Q: The target is a response regulator from Bacteroidota, and the sequence may be one domain of it. Proteins of this family are bacterial signalling switches, typically controlled by phosphorylation of an aspartate. Target sequence: MYRNTTAAKTLNCITDIKLIMDKNRIVLLADDDEDDRFIFQEALADVDPSVVFFSSNNGCEALERLGTRGFSPDIIFMDINMPVMNGIECLKKIKESKNYNKIPVIMYSTSGNDDARQECINLGANGFIQKPFSMMKMRDEIKNAMDSLSE
The binder is a 72-residue minibinder. Starting design: MSEEAQKMMWKHKIMLMHDLQMEVRETHPGDRDLNEAIVAAEDAIANPGDYSVDELRNLFDRMAAIYKRLMA

Backbone model:
Amino acid sequence: MYRNTTAAKTLNCITDIKLIMDKNRIVLLADDDEDDRFIFQEALADVDPSVVFFSSNNGCEALERLGTRGFSPDIIFMDINMPVMNGIECLKKIKESKNYNKIPVIMYSTSGNDDARQECINLGANGFIQKPFSMMKMRDEIKNAMDSLSE
Amino acid sequence: MSEEAQKMMWKHKIMLMHDLQMEVRETHPGDRDLNEAIVAAEDAIANPGDYSVDELRNLFDRMAAIYKRLMA
């Protein structure tokens, strides 16, 4: 909480921006279902309440946000079935981009069939989560993905 | 999407929200709306064929509204 000291605000504002960027992880979720986004955010908050969370409704919105100056998520969770631009198309564009190809992308899908999972891995996805039916398993999957960022 | 696929989708959402409601019940054990929603959710999860797609969606929406009220 840095807003209460005037002279320290000027110097701490520059330091606070760097500390926020260095300390807090940034997560982007692309998923067109508002209920799934809400439930994901609840699970993420339990795993790491300090995370800065952003969401988008489709692959095009996710790419537009990635193109925003100063926005650099530490990890992306990407639903496959989205309108406008689906998650496979979006994954391909991210991994073909020099600007974004190093961002870990975890595919997040209702279907866990082996063909879809293998296609995502071949395109450079860093993981694949089949949307679980329990909050405990959802938190475990999110935690495993977030823990891999410490490596 | 087929009617059966829609019912499965809503059932799965209800399962997740039911987990959240069971957690918030630990801190709100006397909330009548919450307790009634938990019982309804358990019935819908066990007997999804007894419900229409609209009934499952409405139950989920009710569950989510209660959860958001209690977490506010």
């Amino acid at each position: 909480m840095y807003r209460n000291t005037t002279a320290a605000k000027t110097l701490n504002c520059i330091t606070d921006i760097k500390l926020i960027m260095d300390k807090n992880r940034i997560v982007l979720l692309a998923d067109d279902d508002e209920d799934d986004r809400f439930i994901f955010q609840e699970a993420l908050a339990d795993v790491d309440p300090s995370v800065v969370f952003f969401s988008s409704n489709n692959g095009c919105e996710a790419l537009e946000r990635l193109g925003t100056r100063g926005f650099s998520p530490d990890i992306i969770f990407m639903d496959i079935n989205m309108p406008v631009m689906n998650g496979i198309e979006c994954l391909k564009k991210i991994k073909e981009s020099k600007n974004y190809n190093k961002i870990p992308v975890i595919m997040y899908s209702t279907s866990g069939n082996d063909d879809a999972r293998q296609e995502c891995i071949n395109l450079g996805a860093n993981g694949f989560i089949q949307k679980p039916f329990s909050m405990m398993k959802m938190r475990d999957e999110i935690k495993n993905a977030m823990d891999s960022l410490s490596e | 999407m087929s009617e059966e696929a829609q019912k499965m989708m809503w059932k799965h959402k209800i399962m997740l929200m039911h987990d959240l409601q069971m957690e918030v019940r630990e801190t709100h054990p006397g909330d009548r709306d919450l307790n009634e929603a938990i019982v309804a959710a358990e019935d819908a999860i066990a007997n999804p064929g007894d419900y229409s797609v609209d009934e499952l969606r409405n139950l989920f929406d009710r569950m989510a509204a209660i959860y958001k009220r209690l977490m506010a």
What does the site look like?

A: It mixes grease and charge. On the target, F38, I39, F133, M135 and M138 offer hydrophobic surface. Around them lie acidic residues (D33, D35, D36, E42, D46) and a few basic ones (K131, R139). The binder meets this with helix 1 and helix 3. From helix 1, L16 reaches into the greasy patch, K13 forms salt bridges with the target's D33 and D35, and E23 pairs with its R139. From helix 3, Y67 sits against the target's F38 and E42 and hydrogen-bonds to E42. All of this comes from computed structures, and every binding effect discussed here is a prediction, not a measurement.

Q: Take the double mutant E to D at position 42 and N to D at position 58, on the binder's helices 2 and 3. Is it worth pursuing for binding?

A: Yes, it is predicted to bind better, and both changes are carried forward. Neither residue has a steady target contact before or after, so the contacts don't explain the gain. One change keeps a negative charge and the other adds one, but which of them helps can't be told.

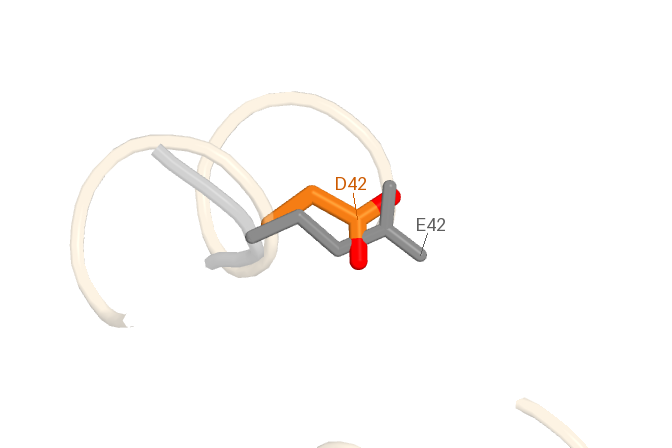
Close-up of the binder's E42D, old side chain gray and new one orange; no target residue, which would be blue, is close enough to be drawn. The close-ups each come from a single predicted structure, whose polar contacts are dashed; a bond that most other predictions lack is treated as absent in the text.

Q: Next, L to F at position 20. This helix 1 leucine touches the target's E42 and M135. Is the change enhancing, neutral or detrimental to affinity?

A: Detrimental, by a wide margin, according to the prediction, so the current lead stays. The model finds no reliable placement for the mutant, which leaves no new contacts to compare. Phenylalanine is bulkier than leucine, and the likely problem is that it doesn't fit here.

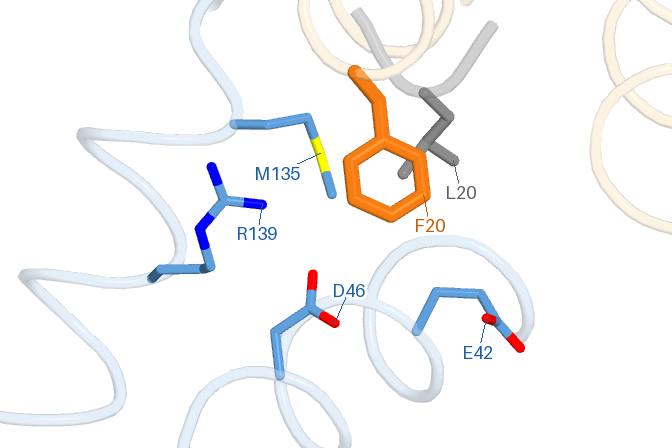
Close-up of L20F beside the target's E42, D46, M135 and R139.

Q: A to L at position 64, on helix 3, where the alanine has no steady target contact. Hypothetically, does this make the binder better or worse?

A: Better, the model predicts, and L64 joins the current lead. The new leucine rests against the target's F38. In exchange, the binder's M17 loses its contact with F38, and L20 loses its contact with the target's E42. The larger hydrophobic side chain probably reaches an aromatic surface that alanine is too short to cover.

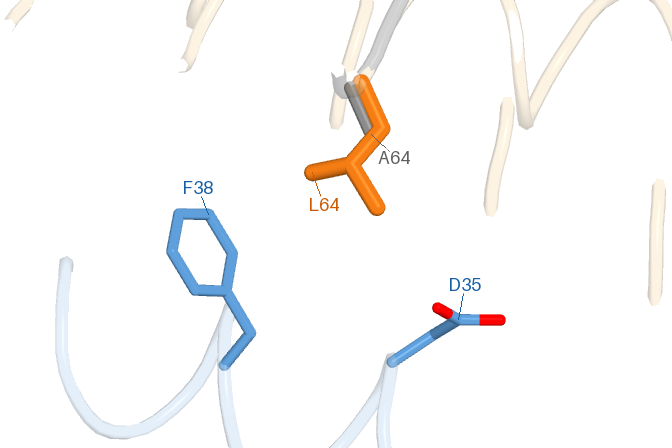
Close-up of A64L with the target's D35 and F38.

Q: K to V at position 13, the helix 1 lysine that bridges to the target's D33 and D35. Is this mutant worth pursuing?

A: No, it is expected to bind far worse, and the lead is unchanged. The mutant has no pose the model can trust. Valine carries no charge, so it can't form salt bridges with the two aspartates, which probably accounts for much of the loss.

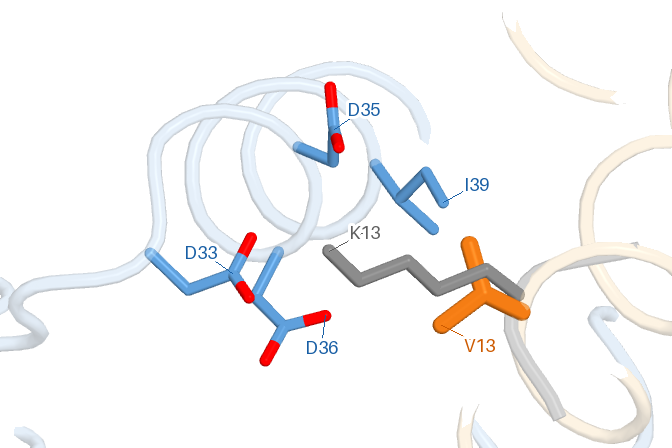
Close-up of K13V, laid onto the earlier design's pose, with the target's D33, D35, D36 and I39.

Q: I to R at position 14, next door on helix 1, where the isoleucine has no steady target contact. How would you classify it?

A: Detrimental, and heavily so, in the prediction; the lead stands. R14 makes no steady target contact either. Elsewhere, the binder's Y67 and M71 pick up contacts with the target's R3, while its D61 comes close to the target's D35, a pairing of like charges. The new arginine may be upsetting how the binder itself packs, but the contacts don't show that directly.

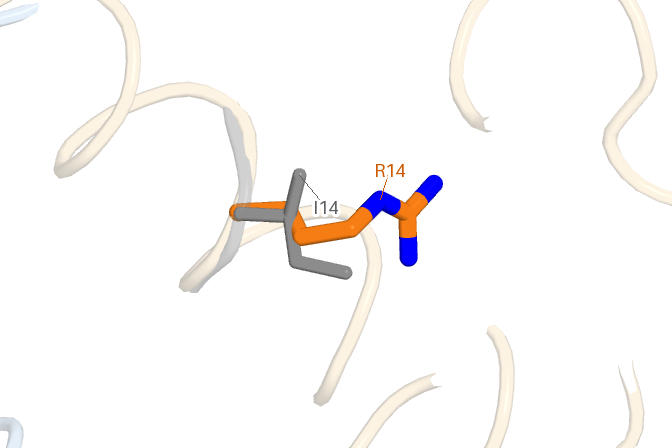
Close-up of I14R, with no target residue close enough to be drawn.

Q: Two changes together: L to F at position 16 and Y to F at position 67. L16 touches the target's I39, F133, S134, M135 and M138; Y67 touches F38 and E42 and hydrogen-bonds to E42. Better or worse?

A: Much worse, by prediction, so neither is kept. The model can't place this mutant with confidence. One change enlarges a buried-looking leucine and the other removes the tyrosine's hydroxyl, and this pair alone can't say which matters more.

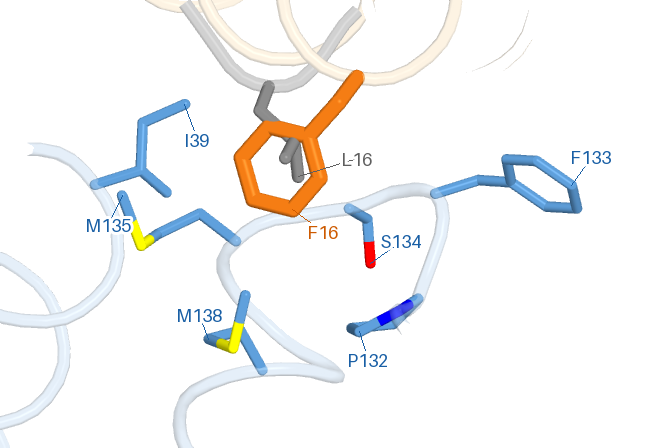
Close-up of L16F with the target's I39, P132, F133, S134, M135 and M138.

Q: M to T at position 9, near the start of helix 1, where the methionine only grazes the target's D33. Is it worth pursuing?

A: Not for binding; the predicted effect is about nil, and the lead keeps M9. Threonine gives up that marginal touch. So little contact was there that losing it probably costs little.

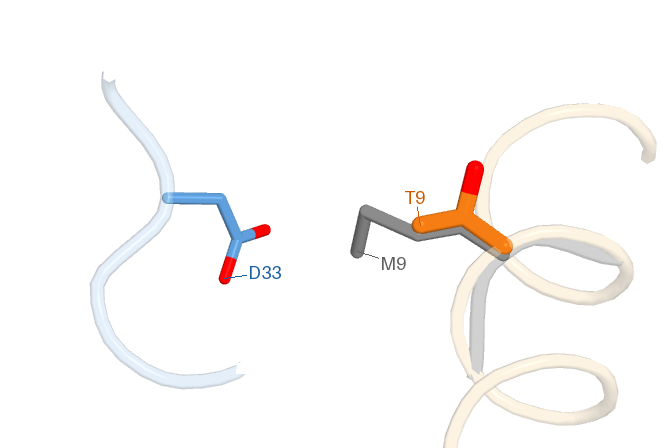
Close-up of M9T near the target's D33.

Q: Another pair: L to I at position 20 with Y to F at position 67. In the lead, L20 now rests on the target's M135 alone. Enhancing, neutral or detrimental?

A: Detrimental, with a large predicted loss, and the lead doesn't move. Again there is no dependable pose. Isoleucine is as greasy as leucine but branched differently, while phenylalanine can't make tyrosine's hydrogen bond to the target's E42. Either could contribute, and the pair doesn't separate them.

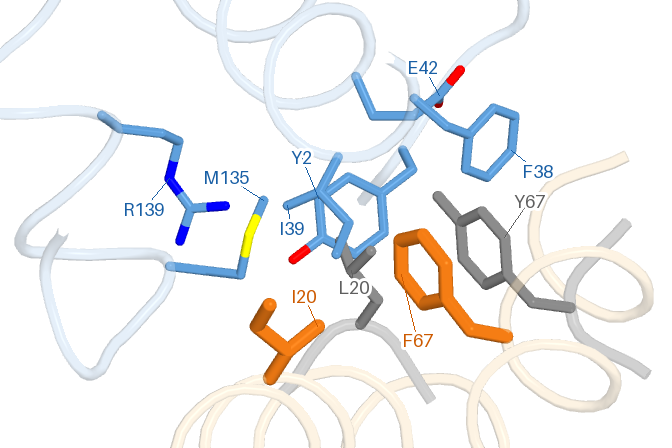
Close-up of L20I and Y67F with target residues including F38, I39, E42, M135 and R139.

Q: Now L to F at position 16 on its own. Hypothetically, better or worse?

A: Far worse, as modelled, so L16 stays. F16 keeps every target contact leucine had and adds P132. Its neighbors change, though: the binder's K13 no longer rests on the target's D35, and D19 trades M135 for S134. The bulkier ring probably disturbs the surrounding fit, so more contact at this position doesn't mean better predicted binding.

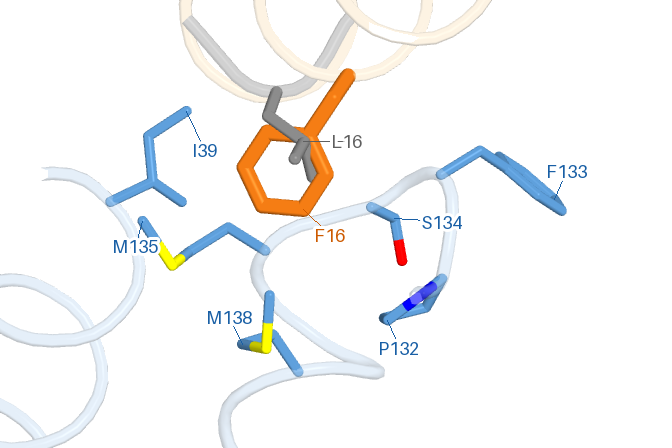
Close-up of L16F, alone, with the target's I39, P132, F133, S134, M135 and M138.

Q: L to V at position 20, a smaller hydrophobic side chain. Is that mutant worth pursuing?

A: No, it is predicted to bind far worse, and L20 remains. Valine still rests on the target's M135, so the listed contacts don't explain the size of the drop. Its shorter side chain may simply fill the space less well.

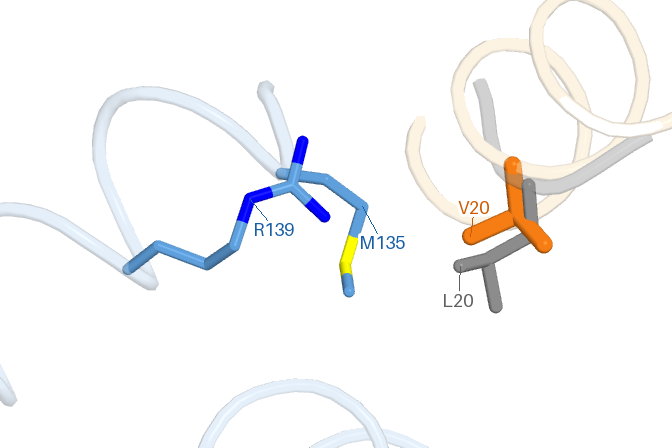
Close-up of L20V with the target's M135 and R139.

Q: K to N at position 13 together with L to A at position 64. How does that pair classify?

A: Detrimental, strongly, on the model's ranking, and both original residues stay. No trustworthy pose emerges. The second change undoes the step that brought in L64, which was worth a plain gain rather than a large one, so N13 probably adds harm of its own. Asparagine is polar but has no positive charge to offer the target's aspartates.

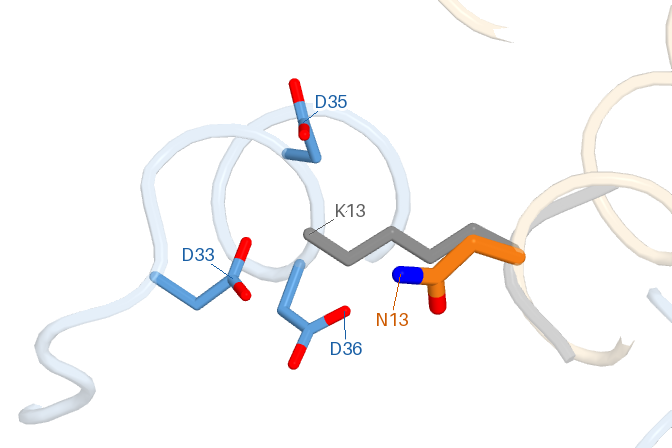
Close-up of K13N, laid onto the earlier design's pose, with the target's D33, D35 and D36.

Q: H to F at position 12 with E to R at position 23, both on helix 1. In the lead, H12 touches the target's K131, P132 and F133 and hydrogen-bonds to the backbone of P132. E23 bridges to R139 but sits near D46. Better or worse?

A: Much worse, the prediction says, and the lead is kept. F12 holds only the target's F133 and loses the hydrogen bond. R23 swaps partners, bridging to D46 but now crowding R139 with like charge. Both are plausible costs, and the blame can't be divided.

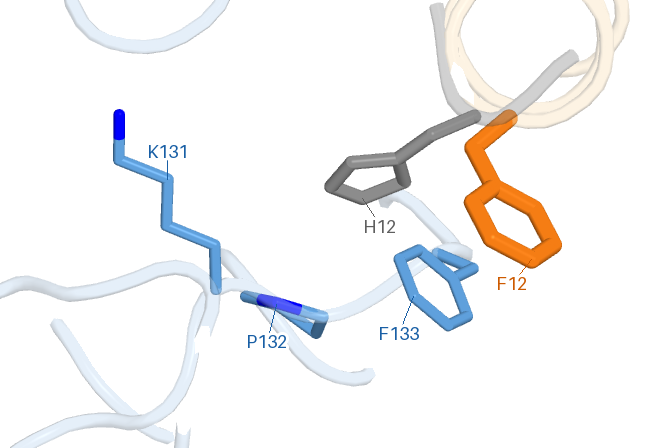
Close-up of H12F with the target's K131, P132 and F133.

Q: G to S at position 49, in a loop with no steady target contact. Is it worth pursuing?

A: Not for binding; it comes out about the same, so the lead keeps G49. Serine makes no steady contact either, which fits a position away from the interface.

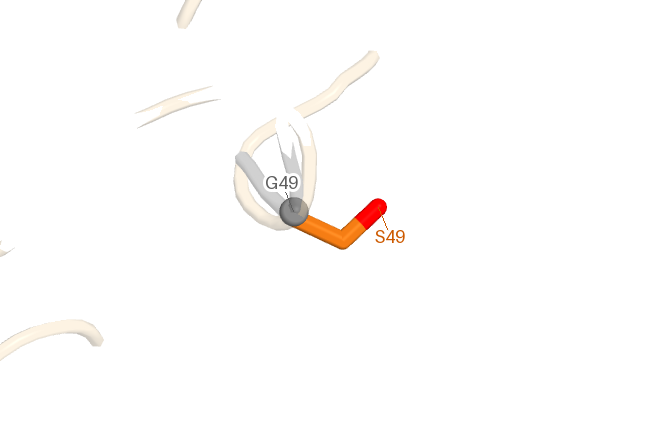
Close-up of G49S, with no target residue close enough to be drawn.

Q: Two arginines: H to R at position 12 and Y to R at position 67. Enhancing, neutral or detrimental?

A: Neutral, as far as the model can tell, and neither is adopted. R12 keeps the packing on K131, P132 and F133 and gains a salt bridge with the target's D36, but it sits close to the like-charged K131. R67 keeps F38 and replaces the hydrogen bond to E42 with a salt bridge. New charge pairs probably offset what is lost.

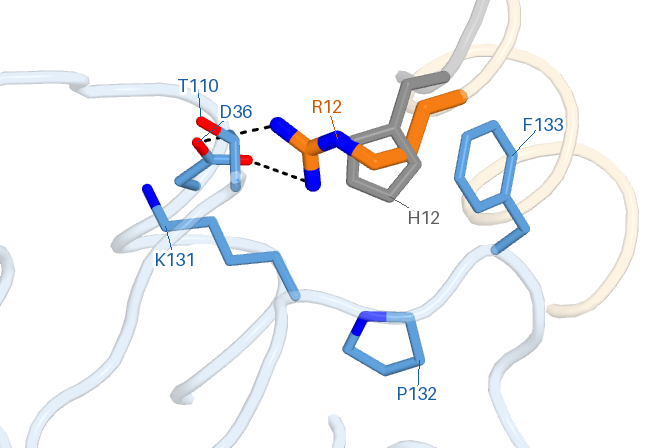
Close-up of H12R with the target's D36, T110, K131, P132 and F133.

Q: M to H at position 9. Better or worse?

A: Neither, by prediction, and M9 stays. Histidine grazes the target's D33 much as methionine does. Like threonine here, it suggests that this position has little influence.

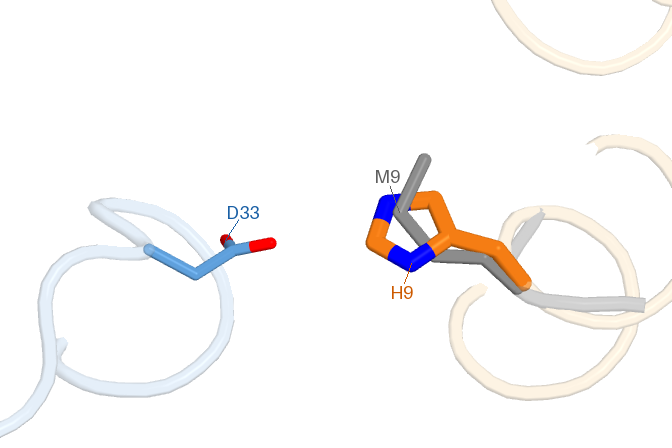
Close-up of M9H near the target's D33.

Q: H to Y at position 12 with D to N at position 19. D19 rests on the target's M135 and hydrogen-bonds to its backbone. Is this mutant worth pursuing?

A: No, it is predicted to bind far worse, so the lead stands. Y12 keeps its hydrogen bond but loses contact with P132, and N19 keeps both of D19's contacts while giving up its negative charge. Those differences look too small to explain the drop, and the pair can't be untangled.

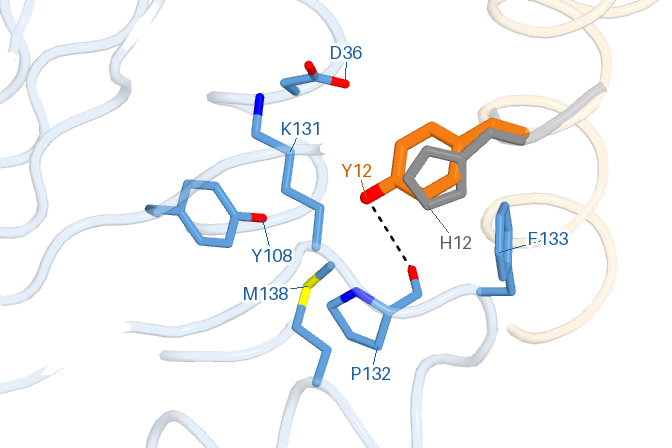
Close-up of H12Y with target residues including D36, K131, P132, F133 and M138.

Q: Y to W at position 67, alone. How does it classify?

A: Detrimental, by a large predicted margin, and Y67 is retained. Tryptophan still rests on the target's F38 and E42, but the hydrogen bond to E42 is gone. Losing that polar link, with a bulkier ring in its place, is the likely reason.

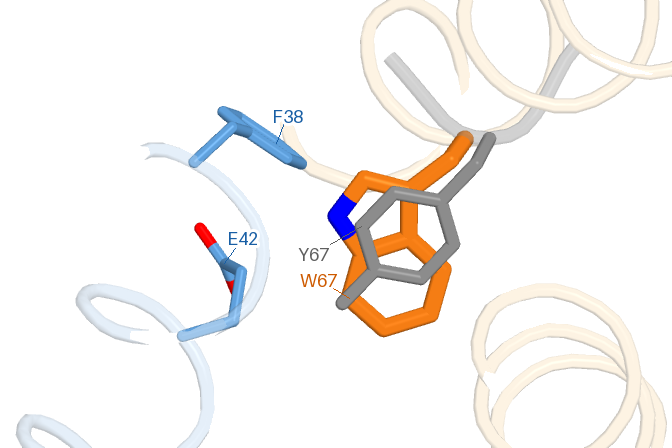
Close-up of Y67W with the target's F38 and E42.

Q: Which design is the best of all these?

A: The one with three changes from the start: E42D, N58D and A64L. It is predicted to bind far better than the starting design. Final sequence: MSEEAQKMMWKHKIMLMHDLQMEVRETHPGDRDLNEAIVAADDAIANPGDYSVDELRDLFDRMLAIYKRLMA

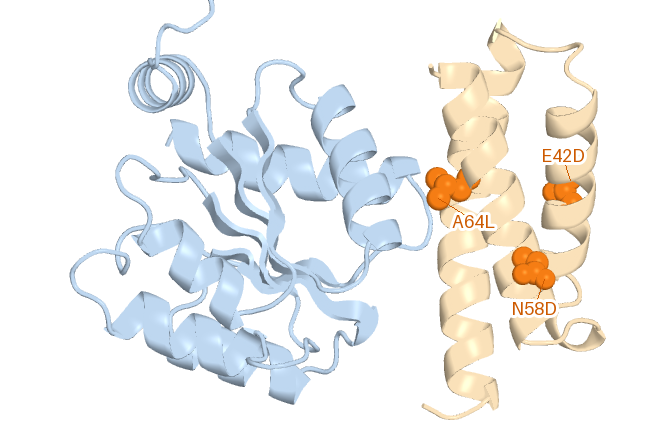
The whole final complex, target pale blue and binder pale orange, with the side chains that differ from the start as orange spheres.

Q: So what does this target want from a binder?

A: The predictions favor a leucine at 16 and at 20, set against the target's greasy patch. Phenylalanine fails at both, and valine fails at 20; isoleucine at 20 was seen only in a failing pair. They favor lysine at 13, facing D33 and D35, and leucine rather than alanine at 64, against F38.

Position 67 seems to need both packing on F38 and a polar or charged link to E42. Tyrosine provides both, arginine is tolerated alongside R12, and tryptophan fails. Position 12 suits histidine, with arginine tolerated in that same pair; phenylalanine and tyrosine appear only in failing pairs, so their own cost is uncertain. Keeping D19 and E23 is the cautious choice, since each was changed only alongside position 12.

What to avoid is extra bulk in the tight leucine positions, loss of the positive charge at 13, and arginine at 14, even though I14 has no steady target contact. Positions 9 and 49 look free to vary, but the changes tried there bring no predicted gain.